Engineer: The target is a CsgD-family DNA-binding transcriptional regulator from Sphingomonadaceae, possibly just one domain of it: MFLTTYPSPWLEEVLEERHYLEDPIHAACARTPSGLAWDRIGDVLELTPRQRSILDRARDHDLASGYSLPIRTPGEPEAIFTAARSRDEPLSAEEILTARLLGSVAYDRARELLGEAAKTLTCVPLSPRQVECIALVAQGKSDWEIGQILGLSRDTVHEYVESARRRYGVRRRTQLVLRAVRDGHLNMEALL

The starting minibinder is: MDDLDPRTLRVYIPALDITLLMRANDDGSVTATARREGRKPLDATIVIRRTGNRTEIDLVFNDN

Folding the sequences together gives this model.
Amino acid sequence: MFLTTYPSPWLEEVLEERHYLEDPIHAACARTPSGLAWDRIGDVLELTPRQRSILDRARDHDLASGYSLPIRTPGEPEAIFTAARSRDEPLSAEEILTARLLGSVAYDRARELLGEAAKTLTCVPLSPRQVECIALVAQGKSDWEIGQILGLSRDTVHEYVESARRRYGVRRRTQLVLRAVRDGHLNMEALL
Amino acid sequence: MDDLDPRTLRVYIPALDITLLMRANDDGSVTATARREGRKPLDATIVIRRTGNRTEIDLVFNDN
């Protein structure tokens, strides 16, 4: 079990109070592409009373010091990296460099992990024989016709198709075909 | 697949001697813990999530 690791009450407050509309860290990062320690925000931006309040509220949620860096990767959504801690002492240069490297590695691997997680959630493994049977189901063949084509008995074809159907948890053979296409076992041409 | 958790990943970073334990959560976010033992200990937590059309990468040092 992973422990939640960022302050959930702070995130709830950000959404409820709409802090994201006037987030001083995001505004400062727009002016400082090389990153910004939070104790230097006043050097870059004249803080409004609301922006000062947002920083004070972050402090109340144990985010007393930090560093933020905008990340622009071509072809990807804009990202902002933040490193923070509860002590009021500014992050050292070594801490900032370590945090930036950790964030970069974590971000790169997170994109891979999310892709793998999505693939696993939608991918049901099928045997080569099951795939052959389902491809012929997609063409409208009966179990008997599939058996004649593949050199299998009708009962054997039925079991391959029913096993795949049960594994996908679907009631109809057309649903099975659609799921197999979605998972990459069949291409869209099999439907045409 | 019941015995495997494709939503987790362990990453060792030799340059830092740090291990990340990462997990993709049901809401589409990713959490990670970063740990280094010994002379220069480090314990940090990283959360990666999408907020609007922007990605937030938040690291918190778990200080003493």
């Amino acid at each position: 079990m992973f422990l939640t690791t960022y302050p959930s009450p702070w995130l709830e407050e950000v959404l409820e109070e709409r802090h994201y509309l006037e987030d001083p860290i995001h505004a400062a990062c727009a002016r400082t592409p090389s990153g910004l320690a939070w104790d230097r925000i006043g050097d870059v931006l004249e803080l409004t009373p609301r922006q000062r309040s947002i920083l004070d509220r972050a402090r109340d949620h144990d985010l007393a010091s930090g560093y933020s860096l905008p990340i622009r990767t071509p072809g990807e959504p804009e990202a902002i990296f933040t490193a923070a801690r509860s002590r009021d002492e500014p992050l050292s240069a070594e801490e900032i460099l370590t945090a930036r490297l950790l964030g970069s590695v974590a971000y790169d691997r997170a994109r891979e992990l999310l892709g793998e997680a999505a693939k696993t959630l939608t991918c049901v493994p099928l045997s080569p024989r099951q795939v052959e049977c389902i491809a012929l189901v997609a063409q409208g063949k009966s179990d008997w016709e599939i058996g004649q084509i593949l050199g299998l008995s009708r009962d054997t074809v039925h079991e391959y198709v029913e096993s795949a159907r049960r594994r996908y948890g679907v009631r109809r053979r057309t649903q099975l075909v659609l799921r197999a296409v979605r998972d990459g076992h069949l291409n869209m041409e099999a439907l045409l | 697949m019941d015995d495997l958790d494709p939503r987790t990943l362990r990453v060792y970073i030799p340059a830092l001697d740090i291990t990340l334990l990462m997990r993709a959560n049901d809401d589409g976010s990713v959490t990670a813990t970063a740990r280094r033992e010994g002379r220069k200990p480090l314990d940090a937590t990283i959360v990666i999530r999408r907020t609007g059309n922007r990605t937030e990468i938040d690291l918190v040092f778990n200080d003493n």

Analyst: All structures and binding effects here are computed, not measured.

Engineer: What does I13L+A24W do to the binder? I13, on strand 1, contacts target V105, and A24, on strand 2, contacts target L113.

Analyst: It is predicted to weaken binding sharply. The pose shifts, with L13 moving to target L101 and W24 to R109. Tryptophan may be too bulky here, though neither edit is tested alone. The start remains the reference.

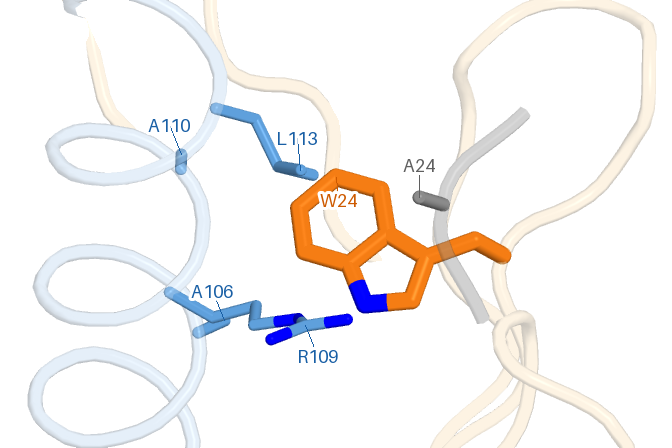
A24W near target R109 and L113, with the old binder laid onto the new pose (old side chain gray, new orange, target blue). Throughout, dashed lines are the polar contacts of just the one model drawn; the text goes by what most predictions agree on, which may be fewer bonds.

Engineer: And I18F+L59I? I18, on strand 2, meets target L102, while L59, on strand 5, lies against target F81, A83, A99 and L102.

Analyst: Binding is predicted to weaken. In a shifted pose, F18 adds target T98, while I59 loses A83 but keeps its backbone hydrogen bonds. Isoleucine's early branch may fit less well, or F18 may crowd its neighbours.

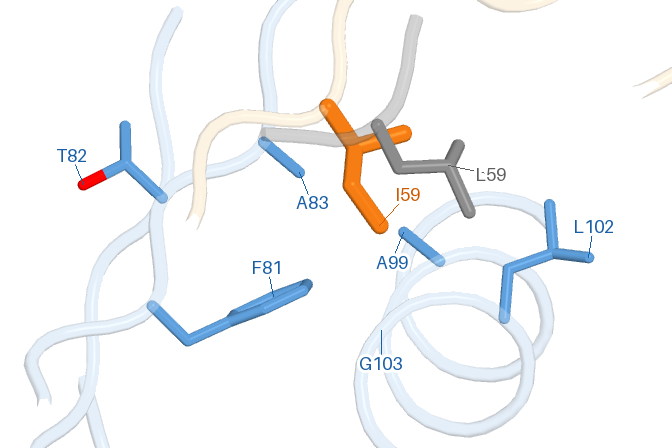
L59I beside target F81, A83, A99 and L102.

Engineer: What about V60F+F61W on strand 5? V60 only grazes target T5 and A84, and F61 contacts target L91, E95 and A99.

Analyst: The pair is predicted to improve binding and becomes the reference. The pose shifts, and F60 settles among target W10, L11, V14, L15, L63 and A84, while W61 adds A83 and R85. The larger rings probably bury more nonpolar surface on both faces of the strand.

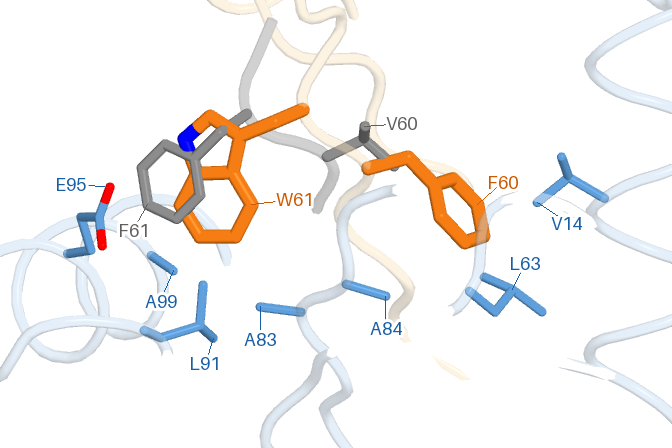
V60F+F61W with target V14, L63, A84, L91 and A99.

Engineer: Next is R35E+I48M+R49Q. R35 has no steady partner. On strand 4, I48 contacts target A106 and Y107, and R49 contacts target L15.

Analyst: This is predicted to impair binding severely. The pose moves, M48 trades target A106 for A110, and E35 and Q49 find no steady partner. Strand 4 loses its packing on target L11 and L15, a plausible cause.

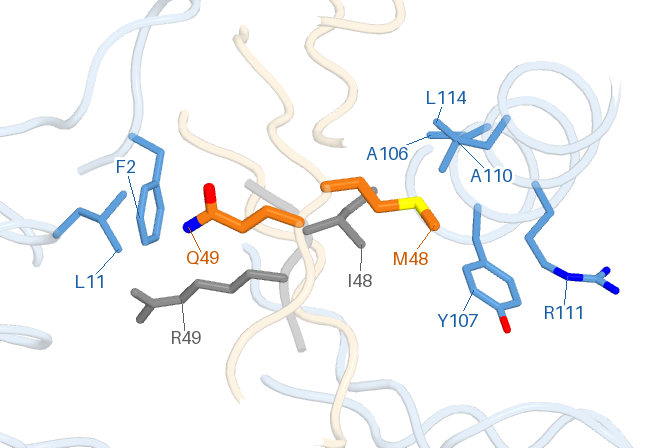
I48M+R49Q near target L11, A106, Y107 and A110.

Engineer: How does T33L+T51V fare? T33 brushes target T4, and T51 has no lasting contact.

Analyst: Predicted binding holds level, so the reference stays. L33 reaches target L3 and Y6, and V51 skims E22. These contacts may be too peripheral to matter.

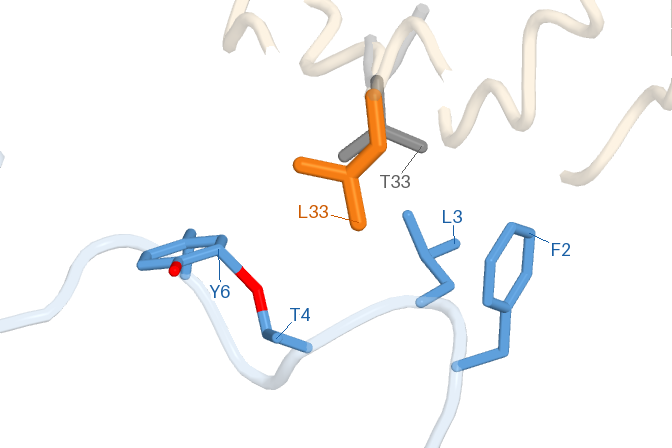
T33L beside target L3, T4 and Y6.

Engineer: And L20H+A24S on strand 2? L20 lies on target V105 and A106, and A24 on target L113.

Analyst: They are predicted to weaken binding. H20 keeps those partners and hydrogen-bonds to the backbone of target L102, while S24 hardly reaches L113. The new bond probably cannot repay putting polar groups against a greasy helix face.

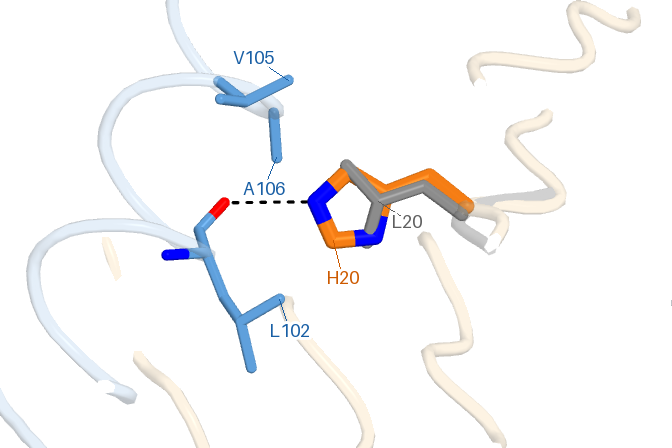
L20H against target L102, V105 and A106.

Engineer: What about I13V+L59F+D63L? I13 contacts target V105, L59 sits among target F81, A83, A99 and L102, and loop residue D63 forms a salt bridge with target R87.

Analyst: This design is predicted to strengthen binding and is the new reference. V13 adds target L102, F59 keeps leucine's partners, and the binder's L63 gives up the bridge to lie on target W10. Fuller nonpolar packing may explain it, but no edit can be credited alone.

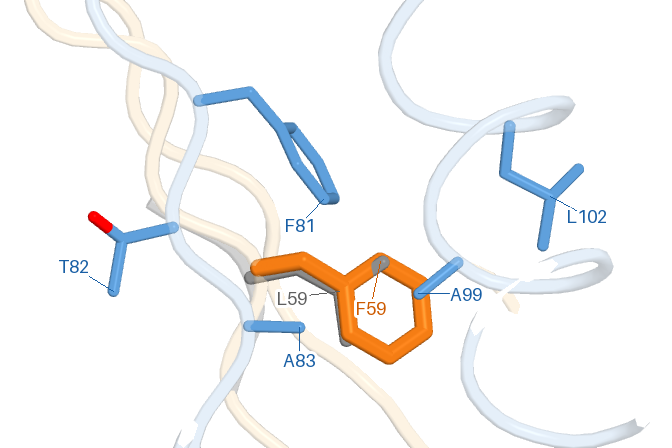
L59F among target F81, A83, A99 and L102.

Engineer: Then P6G+R7F+V11Q? Loop residue P6 contacts target T120, R7 grazes target L113 and A117, and V11, on strand 1, contacts target R109.

Analyst: Binding is predicted to stay much the same. G6 and F7 have no steady partners, while Q11 adds target V105 and hydrogen-bonds to R109. This edge seems tolerant.

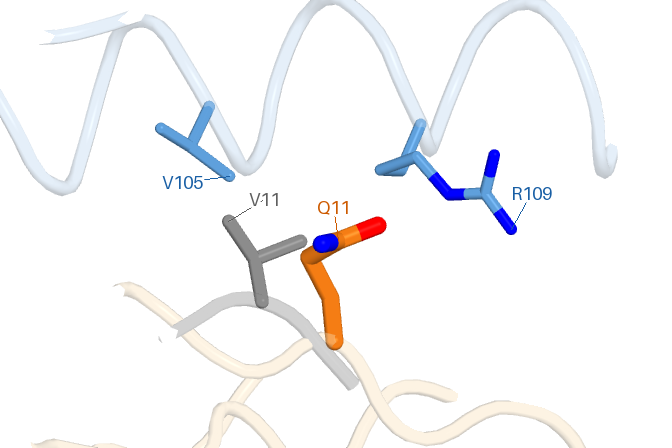
V11Q beside target V105 and R109.

Engineer: And R7A+L16E+R54M? R7 is marginal, loop residue L16 contacts target L101 and L102, and R54, on strand 5, touches target I80 and hydrogen-bonds to H26.

Analyst: There is no clear change in predicted binding. A7 stays marginal, and E16 keeps its packing and hydrogen-bonds to target T98. M54 loses its hydrogen bond but adds target E78 and A79, which may compensate.

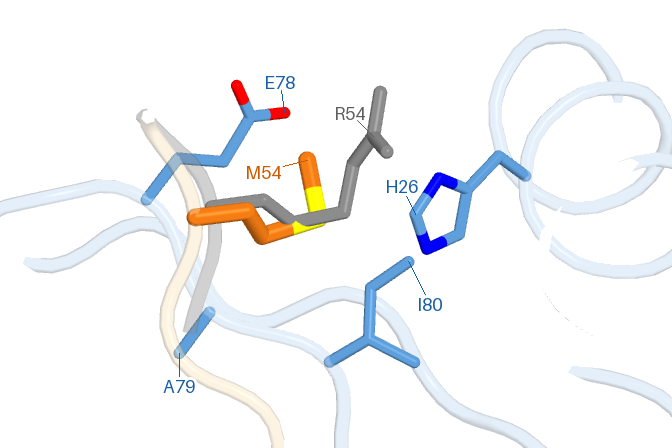
R54M with target H26, E78, A79 and I80.

Engineer: What does P6Q+I57M+F60P do? P6 contacts target T120, I57 contacts target F81, G103 and Y107, and F60 covers the target patch around V14.

Analyst: It is predicted to weaken binding greatly. The pose shifts, Q6 only grazes target L113, and M57 adds I71, but P60 leaves the patch. Proline is the likeliest cause, since it removes the aromatic ring and a backbone NH from the strand.

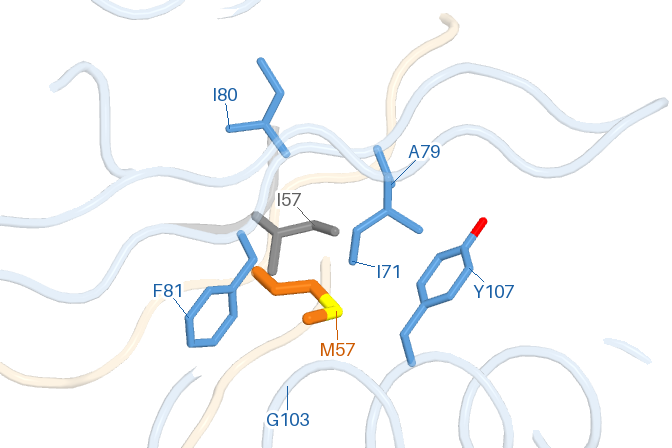
I57M among target I71, F81, G103 and Y107.

Engineer: How about V11E+E56D? V11 contacts target R109, and E56, on strand 5, sits near the like-charged target E22.

Analyst: Predicted binding is essentially unchanged. E11 forms a salt bridge with target R109, and D56 with R18 while staying near E22. Such bridges may barely repay the cost of shedding water.

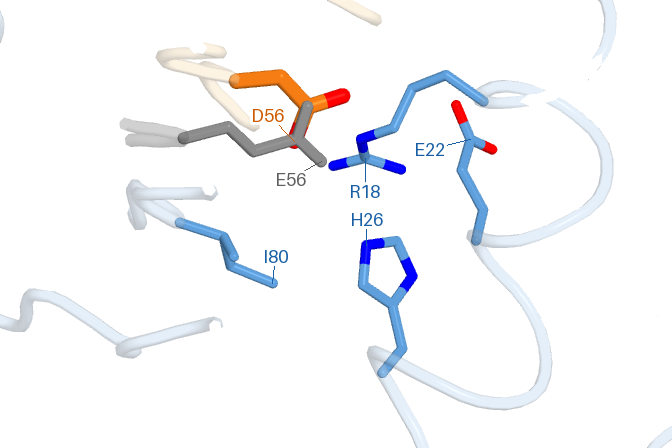
E56D near target R18 and E22.

Engineer: And A15M+R54H? Loop residue A15 skims target L101, and R54 contacts target H26 and I80.

Analyst: These are predicted to leave binding about level. M15 packs against target L101, while H54 keeps the H26 hydrogen bond and trades I80 for E78. Position 54 appears flexible in what it accepts.

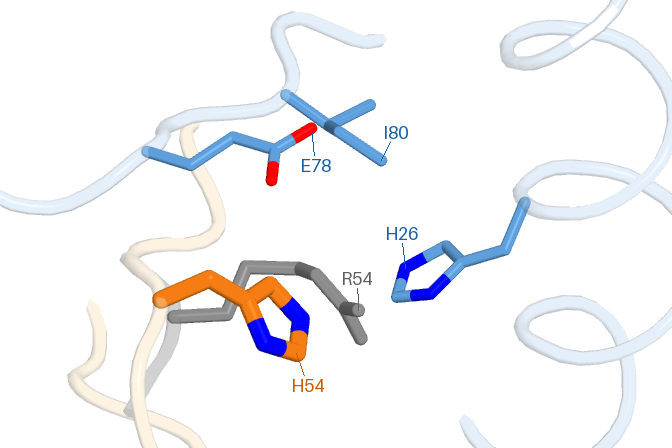
R54H with target H26, E78 and I80.

Engineer: What about K40H+E56K+F59H? Loop residue K40 forms a salt bridge with target E94, E56 is near target E22, and F59 sits between target F81 and L102.

Analyst: The design is predicted to impair binding badly. H40 and K56 have no steady partners, and in the shifted pose H59 loses its packing and its backbone bonds to target T82 and A84. A polar ring probably suits that nonpolar pocket poorly, though the lost bridge may contribute.

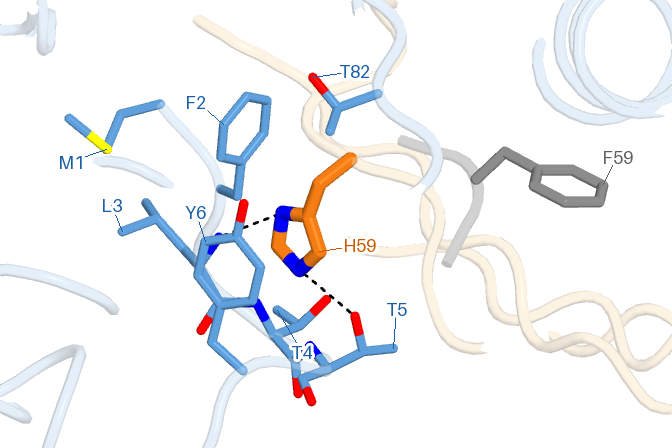
F59H near target T5, Y6 and T82, with the old binder laid onto the new pose.

Engineer: And I18F+G28V? I18 contacts target L102, and G28, on strand 3, just reaches target L114.

Analyst: The pair is predicted to impair binding. F18 again adds target T98, V28 gains nothing, and binder D27 and S29 lose their hydrogen bonds to target Y6. Valine may strain the backbone there, but both designs containing I18F fall behind, so it is also suspect.

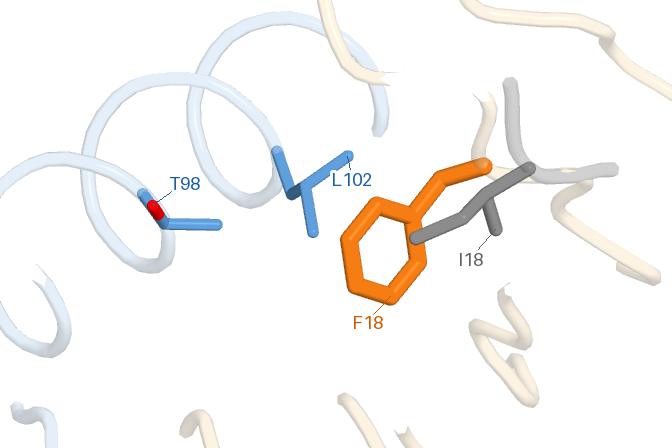
I18F beside target T98 and L102.

Engineer: What does L9M+L42D+I57P do? L9, on strand 1, contacts target R109 and L113, and L42 grazes target T98 and L102. I57's backbone pairs with target I80 and T82.

Analyst: It is predicted to weaken binding drastically, and no reliable pose emerges, so the new contacts are unknown. Proline cannot donate a backbone hydrogen bond and probably breaks the strand pairing. D42 may also put a charge near nonpolar surface.

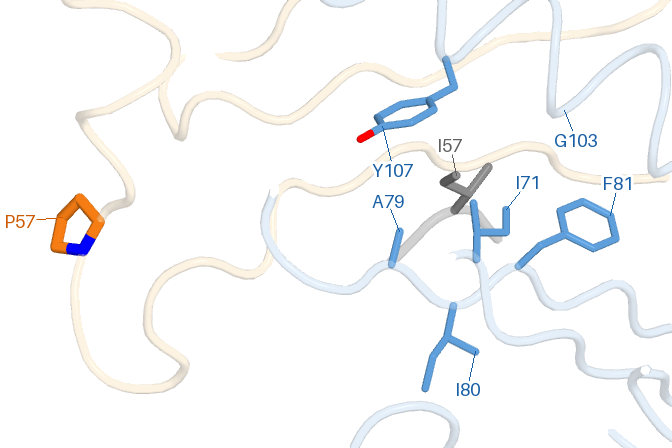
I57P near target I80, F81 and Y107, with the variant laid onto the earlier design's pose.

Engineer: Then R7Y+F60Y? R7 brushes target L113 and A117, and F60 contacts target L11, V14, L15, R18, L63 and A84.

Analyst: Predicted binding hardly moves. Y7 rests on target A117, and Y60 keeps all of those partners but R18. Either aromatic ring seems able to cover the patch.

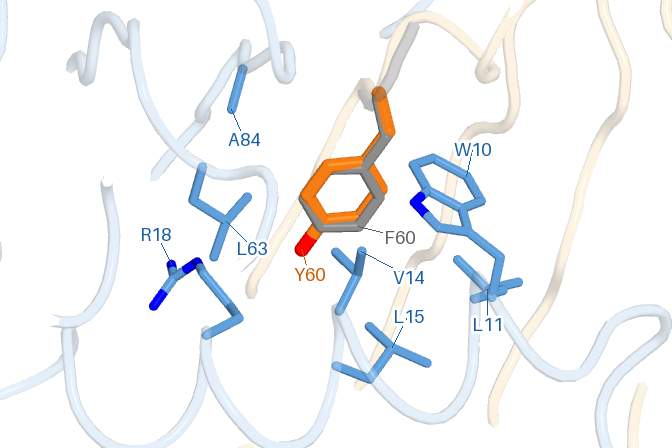
F60Y among target L11, V14, L15, L63 and A84.

Engineer: And L9M+T51V? L9 contacts target R109 and L113, and T51 skims target E22.

Analyst: The effect on predicted binding is negligible. M9 adds target E112, and V51 stays marginal. That suggests L9M was not behind the earlier loss of pose.

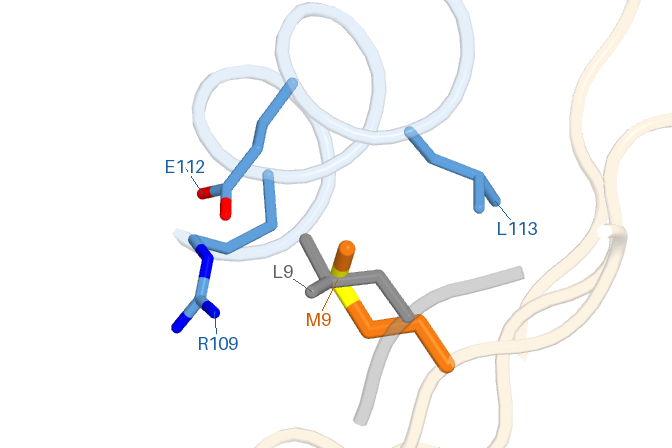
L9M beside target R109, E112 and L113.

Engineer: What about M22I+I48F? M22, on strand 2, contacts target A106, R109 and A110, and I48 contacts target A106 and Y107.

Analyst: Together they are predicted to weaken binding heavily. I22 keeps only target R109, F48 adds A110, and binder S29 and T31 lose target Y6. Isoleucine may lack methionine's reach, or the ring may crowd their shared space.

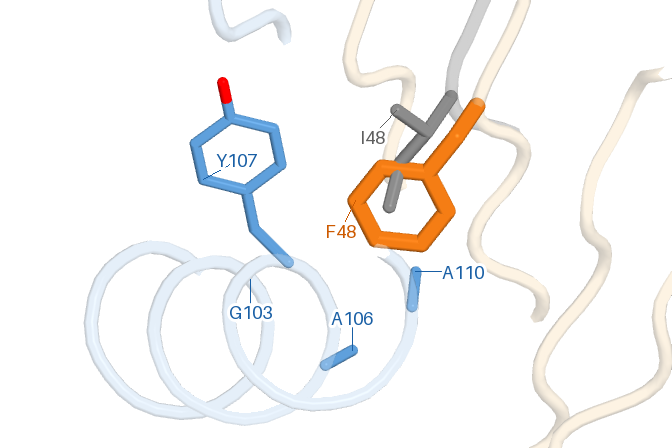
I48F against target A106, Y107 and A110.

Engineer: Which design is best overall?

Analyst: The reference carrying I13V+L59F+V60F+F61W+D63L, which has a confidently modelled interface and is predicted to bind more strongly than the start: MDDLDPRTLRVYVPALDITLLMRANDDGSVTATARREGRKPLDATIVIRRTGNRTEIDFFWNLN

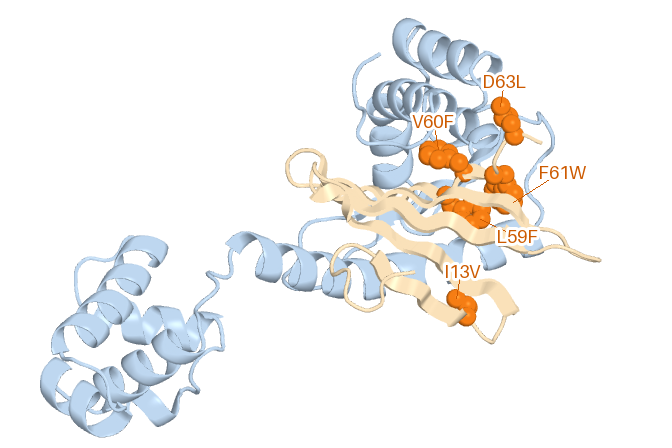
The final complex, with the target pale blue, the binder pale orange and the changed side chains as orange spheres.

Engineer: So what does this target want from a binder?

Analyst: The predictions favor an unbroken strand 5, with binder positions 55, 57, 59 and 61 pairing through the backbone with target E78 to A84. They favor large nonpolar side chains along it: isoleucine at 57, phenylalanine at 59 by target F81 and L102, phenylalanine or tyrosine at 60 by target V14, and tryptophan at 61 by target L91.

Against the target helix from L102 to L113, they favor keeping binder I18, L20, M22, A24 and I48, where a close fit seems to matter more than bulk. Binder positions 6, 7, 9, 11, 15, 16, 51 and 54 tolerate change, and added salt bridges bring no clear predicted gain.

They disfavor proline in strand 5, polar residues at 20, 24 or 59, and larger rings at 18, 24 or 48. Every edit came with others, so these single-position lessons remain inferences.